Design review: a minibinder for the starvation-inducible DNA-binding protein of Solirubrobacterales

The target is the starvation-inducible DNA-binding protein from Solirubrobacterales.

Target sequence: MSTLSTDHHPTLRHADREAIGVELQAVLAILTDLALTGKHAHWNVQGPSFRALHLQLDELVDAWREAADTVAERAVALGHAPDGRIATIADQTPLPVLEAGPQLDRELLVALTRILTEAIGAIRERMDRLEDVDTVTADLLHGVVATLEEQTWMIRAQTA

Starting design, a 75-residue minibinder: DLTPAEIAAALRGFFFTGTPEDTARAERAYEQLGRLAGRPPEEIFLETWLEARRDGADDPDIFDRFLDRFLREFQ

All structures here are predictions, and every effect on binding is computed from them rather than measured.

The first candidate makes the binder substitutions E42D and D58A, and is predicted to be neutral. E42, in the binder's third helix, lies against target V22, and the shorter aspartate keeps both that contact and the negative charge. Loop residue 58 only grazes target R13, whether it is aspartate or alanine. Neither the extra length at 42 nor the charge at 58 seems to matter much, and the starting design remains the current lead.

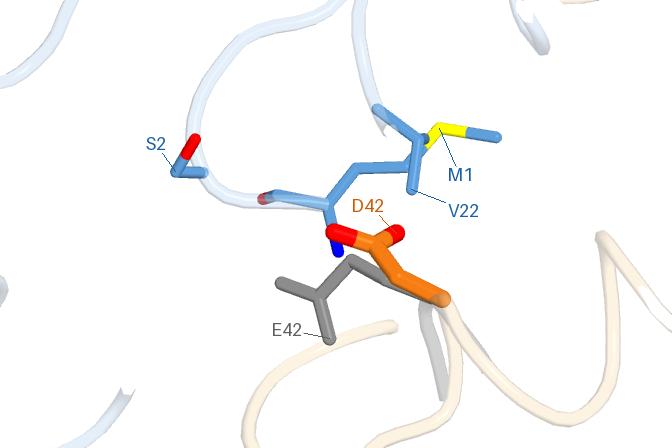
E42D near target M1, S2 and V22, with the old side chain in gray, the new one in orange and target residues in blue. Only one of the repeated predictions is pictured each time, with dashes for its possible hydrogen bonds; a bond that most other predictions lack is treated as absent in the text.

With E42A, L46Y and R53E, computed binding goes down. In the current lead, binder E42 touches target V22, L46 rests on target A19, V22 and E23, and R53 forms salt bridges with target D16 and D132. The candidate cannot be placed reliably on the target, so its new contacts are unknown. A glutamate facing those aspartates would turn attraction into repulsion, and tyrosine may be too bulky at 46, but the effects cannot be separated.

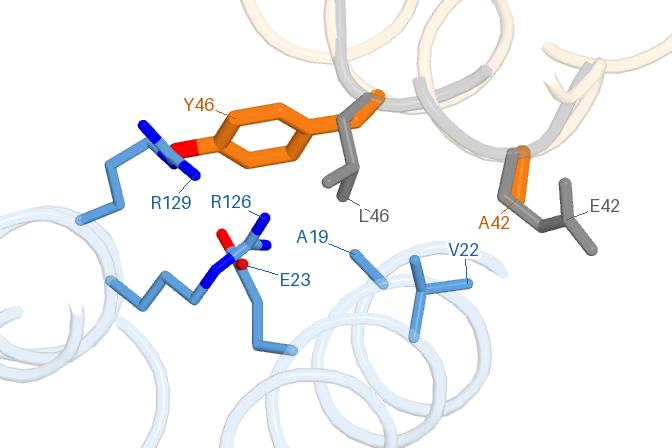
L46Y and E42A, overlaid on the current lead's pose, with target A19, V22, E23, R126 and R129.

F15W with L50Q ranks worse. F15, in the binder's first helix, makes a backbone hydrogen bond to target H14, while L50 in the third helix leans on target R129. No dependable binding geometry emerges for the candidate. Tryptophan could keep a backbone bond in principle, but its larger ring may displace the chain, and glutamine gives up the nonpolar surface that leucine offers to an arginine's aliphatic stem.

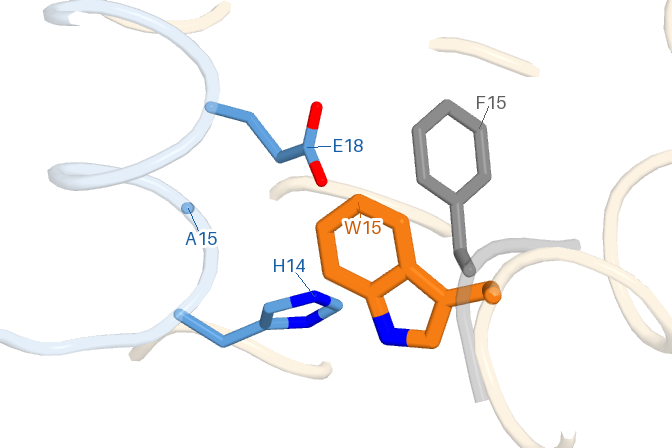
F15W, overlaid on the current lead's pose, with target H14, A15 and E18.

Pairing F45V with D59Q gives a predicted loss. Binder F45 covers target E18 and A19. Binder D59, in a loop, sits against target R13 and H14 and hydrogen bonds to the backbone of H14 and A15. An aspartate is well suited to the exposed backbone amides at the start of a helix, and the longer, neutral glutamine may fit them less well. Valine also has far less reach than phenylalanine. These are inferences, since the candidate's pose is uncertain.

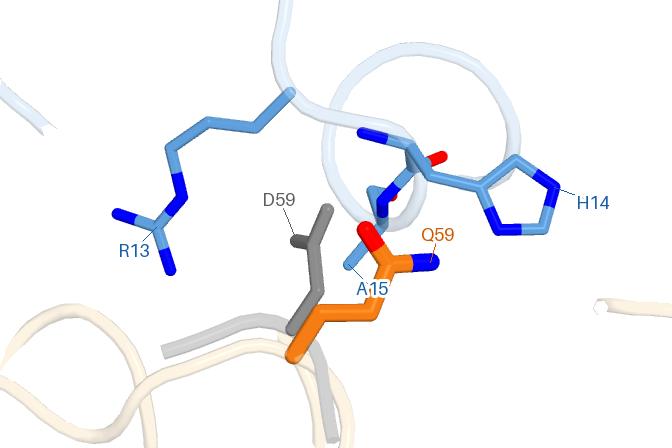
D59Q, overlaid on the current lead's pose, with target R13, H14 and A15.

The combination of W49V, I62A and R72E ranks better. Binder W49 spans target A15, D16, A19 and V133 and hydrogen bonds to D16, whereas valine touches just A15 and A19. In the binder's fourth helix, I62A gives up a contact with target A15, and position 72 has no lasting target contact either way. The pose shifts: binder F14 now meets target H14 and A15, and binder F15 meets A15, although the salt bridge from binder R53 to target D132 is lost. Removing bulk at 49 and 62 may let the first helix settle against the target, but no substitution is tested alone. This candidate becomes the current lead.

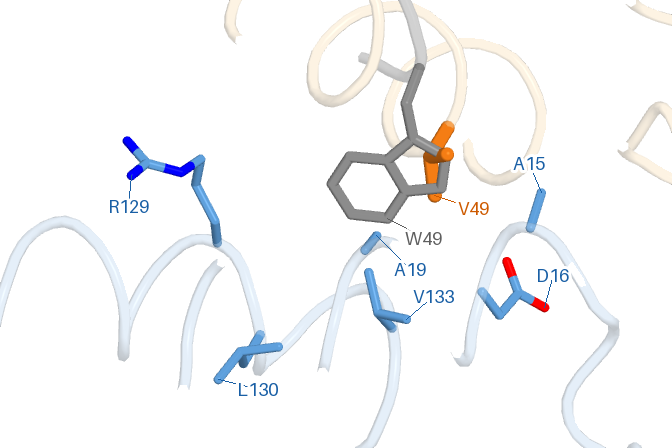
W49V with target A15, D16, A19, R129, L130 and V133.

Adding A52S and D55E brings a large predicted gain. Binder A52 makes no persistent contact, but serine adds a hydroxyl and hydrogen bonds to target R13. Position 55 stays out of contact as either acid. Binder F15 also gains a backbone-to-backbone hydrogen bond with target H14, and binder V49 gains a backbone bond to R13 and packing against V133, while binder R53 loses its bond to the backbone of target D132. A firmer hold on the target loop around R13 is a plausible explanation, though D55E may contribute indirectly. Both substitutions are carried forward.

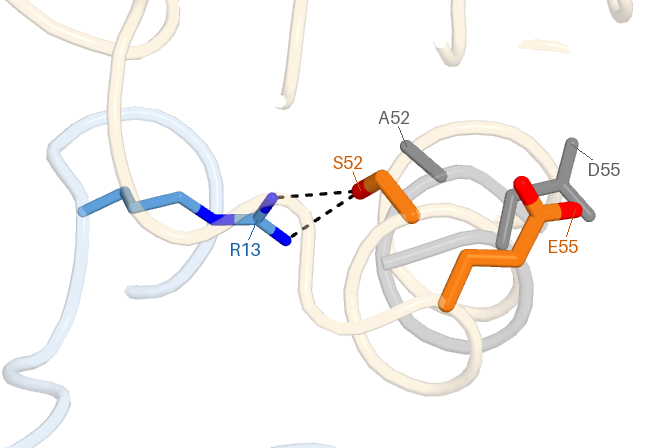
A52S and D55E with target R13.

Computed binding falls sharply with E42V and V49K. In the current lead, binder V49 nestles among target A15, D16, A19 and V133, with its backbone bonded to R13, and binder E42 still touches target V22. The candidate has no trustworthy pose. Lysine might seem a partner for D16, but it would put a long, charged side chain into a largely nonpolar site, and binder R53 already pairs with that aspartate. The share due to E42V is unknown.

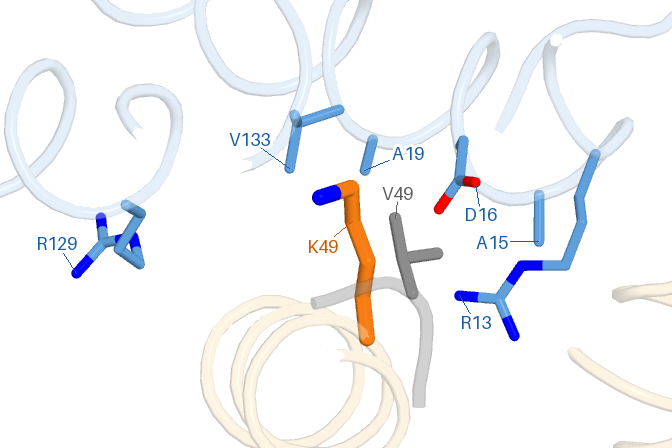
V49K with target R13, A15, D16, A19, R129 and V133.

T48S with E51A is predicted to be beneficial. Both positions are in the binder's third helix, and neither holds a contact with the target before or after. The only noted change is the loss of the backbone bond from binder V49 to target R13, so the contacts do not explain the result. Alanine favors helices and could steady this one, but that is conjecture. The candidate takes over as the current lead.

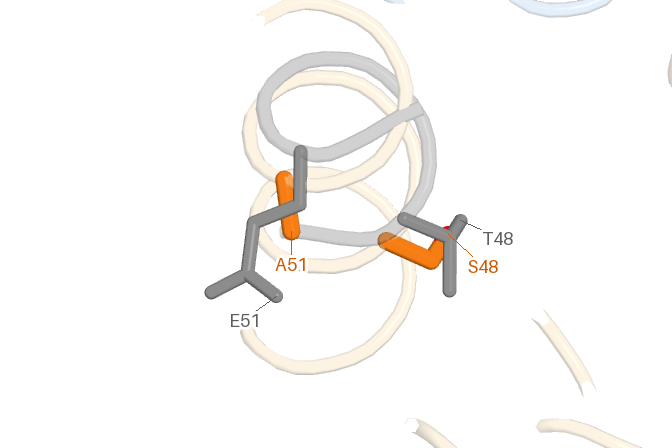
T48S and E51A, with no target residue near enough to be drawn.

F45K together with R54L ranks far worse. Binder F45 lies over target E18 and A19, and in the current lead binder R54 both packs against target D132 and forms a salt bridge with it. Leucine cannot make that ion pair. Lysine at 45 could in principle reach E18, but it lacks the broad nonpolar face that covers A19. The candidate's placement is too uncertain to show which change matters more.

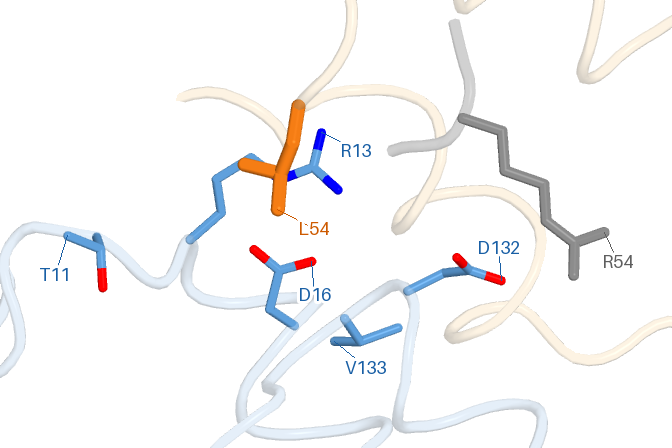
R54L, overlaid on the current lead's pose, with target T11, R13, D16, D132 and V133.

E42F and S52E are predicted to be strongly deleterious as a pair. They replace the binder glutamate beside target V22 and the serine that bonds to target R13, and no reliable complex results. Although glutamate is a natural partner for arginine, position 52 may have room only for a short side chain. Likewise, a nonpolar neighbor such as V22 does not guarantee space for an aromatic ring at 42.

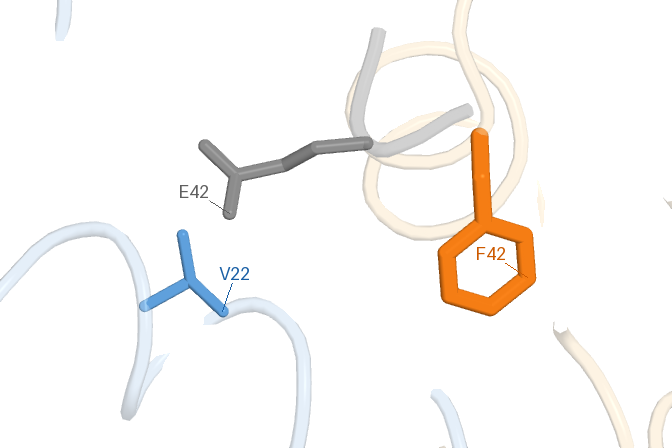
E42F, overlaid on the current lead's pose, with target V22.

A large predicted loss follows from L46V and R53Y. Binder L46 reaches target A19 and V22, but valine keeps only V22. Binder R53, despite lying near the like charge of target R13, forms a salt bridge with D16, bonds to the backbone of T11 and packs against D132 and V133. Tyrosine preserves that packing and hydrogen bonds to D16, but has neither the charge nor the T11 bond. Target D132 also loses its contact with binder L50 and its salt bridge with binder R54. A neutral hydrogen bond appears to be a poor replacement for arginine here, though the smaller residue at 46 may share the cost.

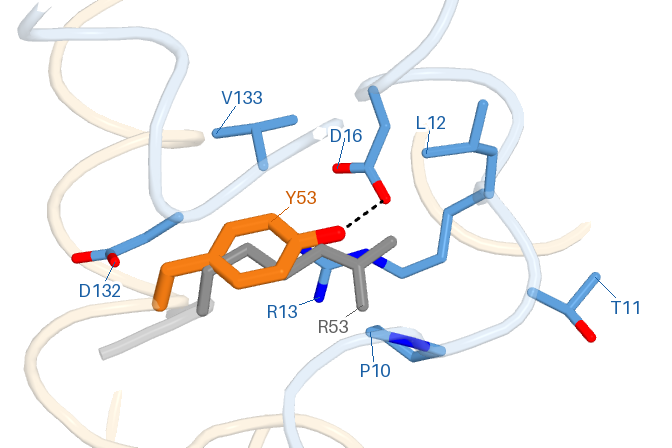
R53Y with target P10, T11, L12, R13, D16, D132 and V133.

With F14L, F15M and R54L, the design ranks far worse. Binder F14 covers target H14, A15 and E18, while leucine merely brushes H14 and A15. Methionine at 15 keeps the contact with target A15, but trades the backbone pairing with H14 for a backbone bond to R13. L54 lets go of target D132, and binder F16, V49 and L50 lose contacts with target R13, D16 and D132, respectively. New contacts, including a hydrogen bond from binder T23 to target H14, do not compensate. Flexible aliphatic side chains probably cover this surface less well than rings, but the lost salt bridge could matter as much.

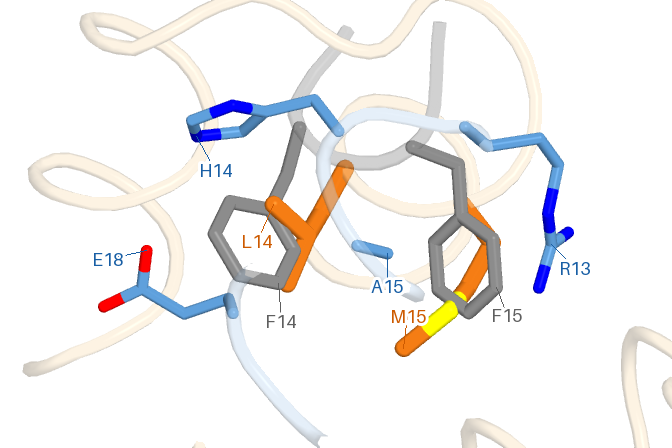
F15M and F14L with target R13, H14, A15 and E18.

G18S with F45V sends computed binding steeply down. Serine in the binder's loop makes fuller contact with target H14 than glycine does, but V45 no longer reaches target E18 or A19. Binder E42 and L46 also come away from target V22, and L50 from D132. This suggests that F45 helps seat the third helix, which fits the losses in every candidate that replaces it. Removing a loop glycine may carry a cost of its own.

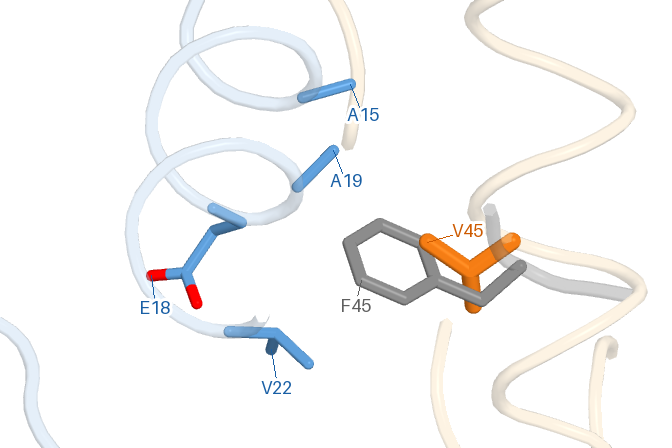
F45V with target A15, E18, A19 and V22.

A24R, V49H and E73R together give a large predicted loss. Binder positions 24 and 73 stay clear of the target. H49 keeps valine's contacts with target A15, D16, A19 and V133 and adds a hydrogen bond to D16. Binder F45 and L46 gain contacts with target V22 and E23, but L50 and R53 stop packing against target D132, and R53 exchanges its bond to the T11 backbone for one to the D132 backbone. As with tryptophan, a larger residue that bonds to D16 accompanies a lower ranking than valine, perhaps because it displaces the helix. The added arginines could also act indirectly.

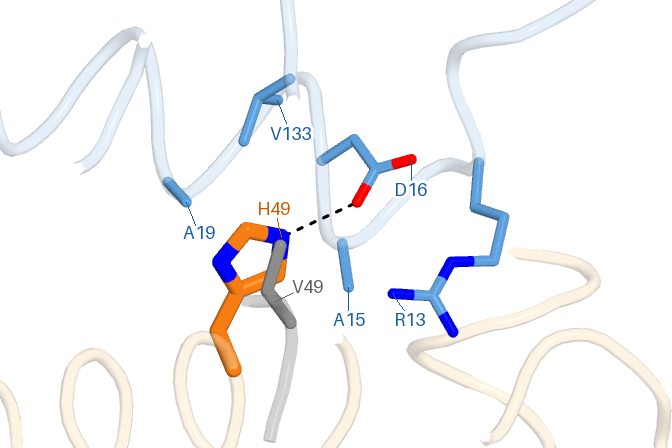
V49H with target R13, A15, D16, A19 and V133.

The candidate carrying F14M, T23H and F63L ranks worse. Binder M14 keeps the contact with target E18 and gains a backbone-to-backbone bond with A15, but loses the ring's packing on H14 and A15. In the binder's second helix, T23 only skims target H14, whereas histidine hydrogen bonds to it and lies against both H14 and E18. F63L removes a faint contact with target R13. Binder F45, L46 and R53 pick up contacts, although R53 stops packing against target D132. The new hydrogen bonds apparently do not make up for the losses, among which the ring at 14 is a likely factor.

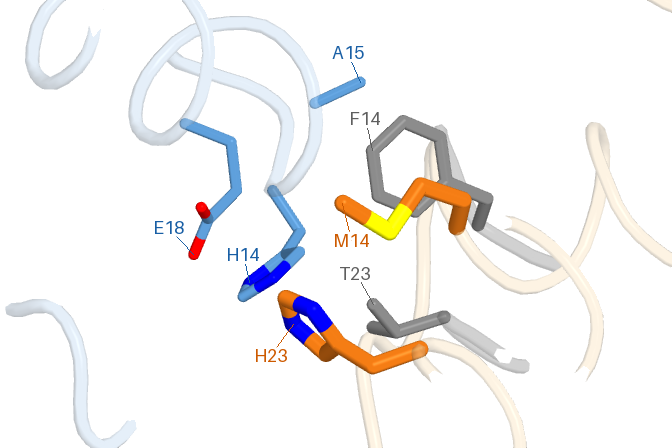
F14M and T23H with target H14, A15 and E18.

S52G with D58Y is predicted to be strongly deleterious. Glycine removes the hydrogen bond from binder S52 to target R13 and tends to loosen a helix. Binder D58 has no stable target contact, while tyrosine reaches target H9 and R13. Even so, binder L50 and R53 both lose their packing against target D132. The result supports a role for the serine, although the tyrosine may itself disturb the fit.

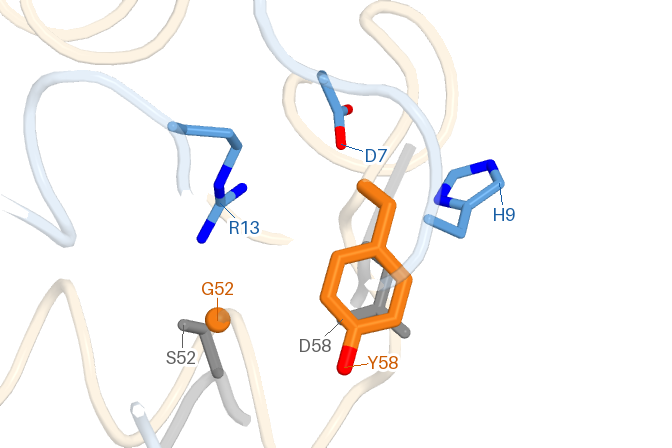
D58Y and S52G with target D7, H9 and R13.

The best design overall is the lead established by T48S and E51A, which also carries W49V, A52S, D55E, I62A and R72E. It ranks far better than the starting design, and its interface is predicted with confidence.

Final design: DLTPAEIAAALRGFFFTGTPEDTARAERAYEQLGRLAGRPPEEIFLESVLASRREGADDPDAFDRFLDRFLEEFQ

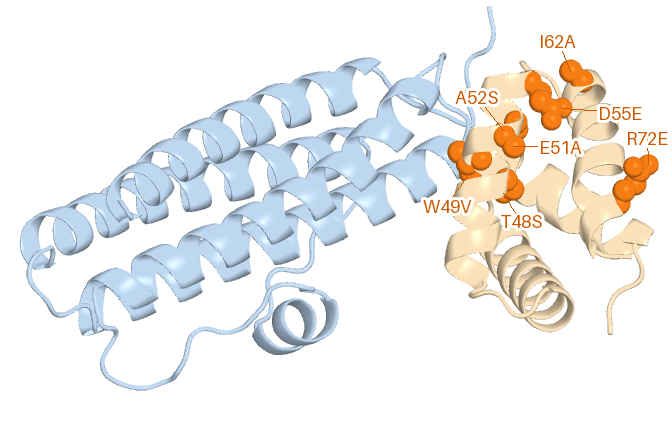
The whole final complex, with the target in pale blue, the binder in pale orange and the side chains that differ from the start as orange spheres.

The predictions favor a binder that holds the target's T11 to R13 loop, the helix face from H14 to V22, and the patch formed by R129, D132 and V133. Because substitutions were tested in groups, the preferences at individual positions are inferences. In the binder's first helix, they favor phenylalanines at 14 and 15 over target H14 and A15, with the backbone of F15 paired to H14 and with F16 against target R13. The third helix carries most of the remaining interface. It does best with an acidic residue at 42 beside target V22, phenylalanine at 45 over E18 and A19, leucine at 46 on A19 and V22, a compact valine at 49 among A15, D16, A19 and V133, and leucine at 50 against R129 and D132. The favored polar contacts run from binder S52 and the backbone of A57 to target R13, from binder R53 to target D16 and the T11 backbone, and from binder R54 to target D132.

The predictions argue against bulky or charged residues at binder position 49, replacing the rings at 14, 15 or 45, putting glycine or glutamate at 52, and removing the positive charge at 53 or 54. They also disfavor adding peripheral contacts at the expense of the packing around target D132, which weakens in each lower-ranked variant of the final design whose contacts can be read.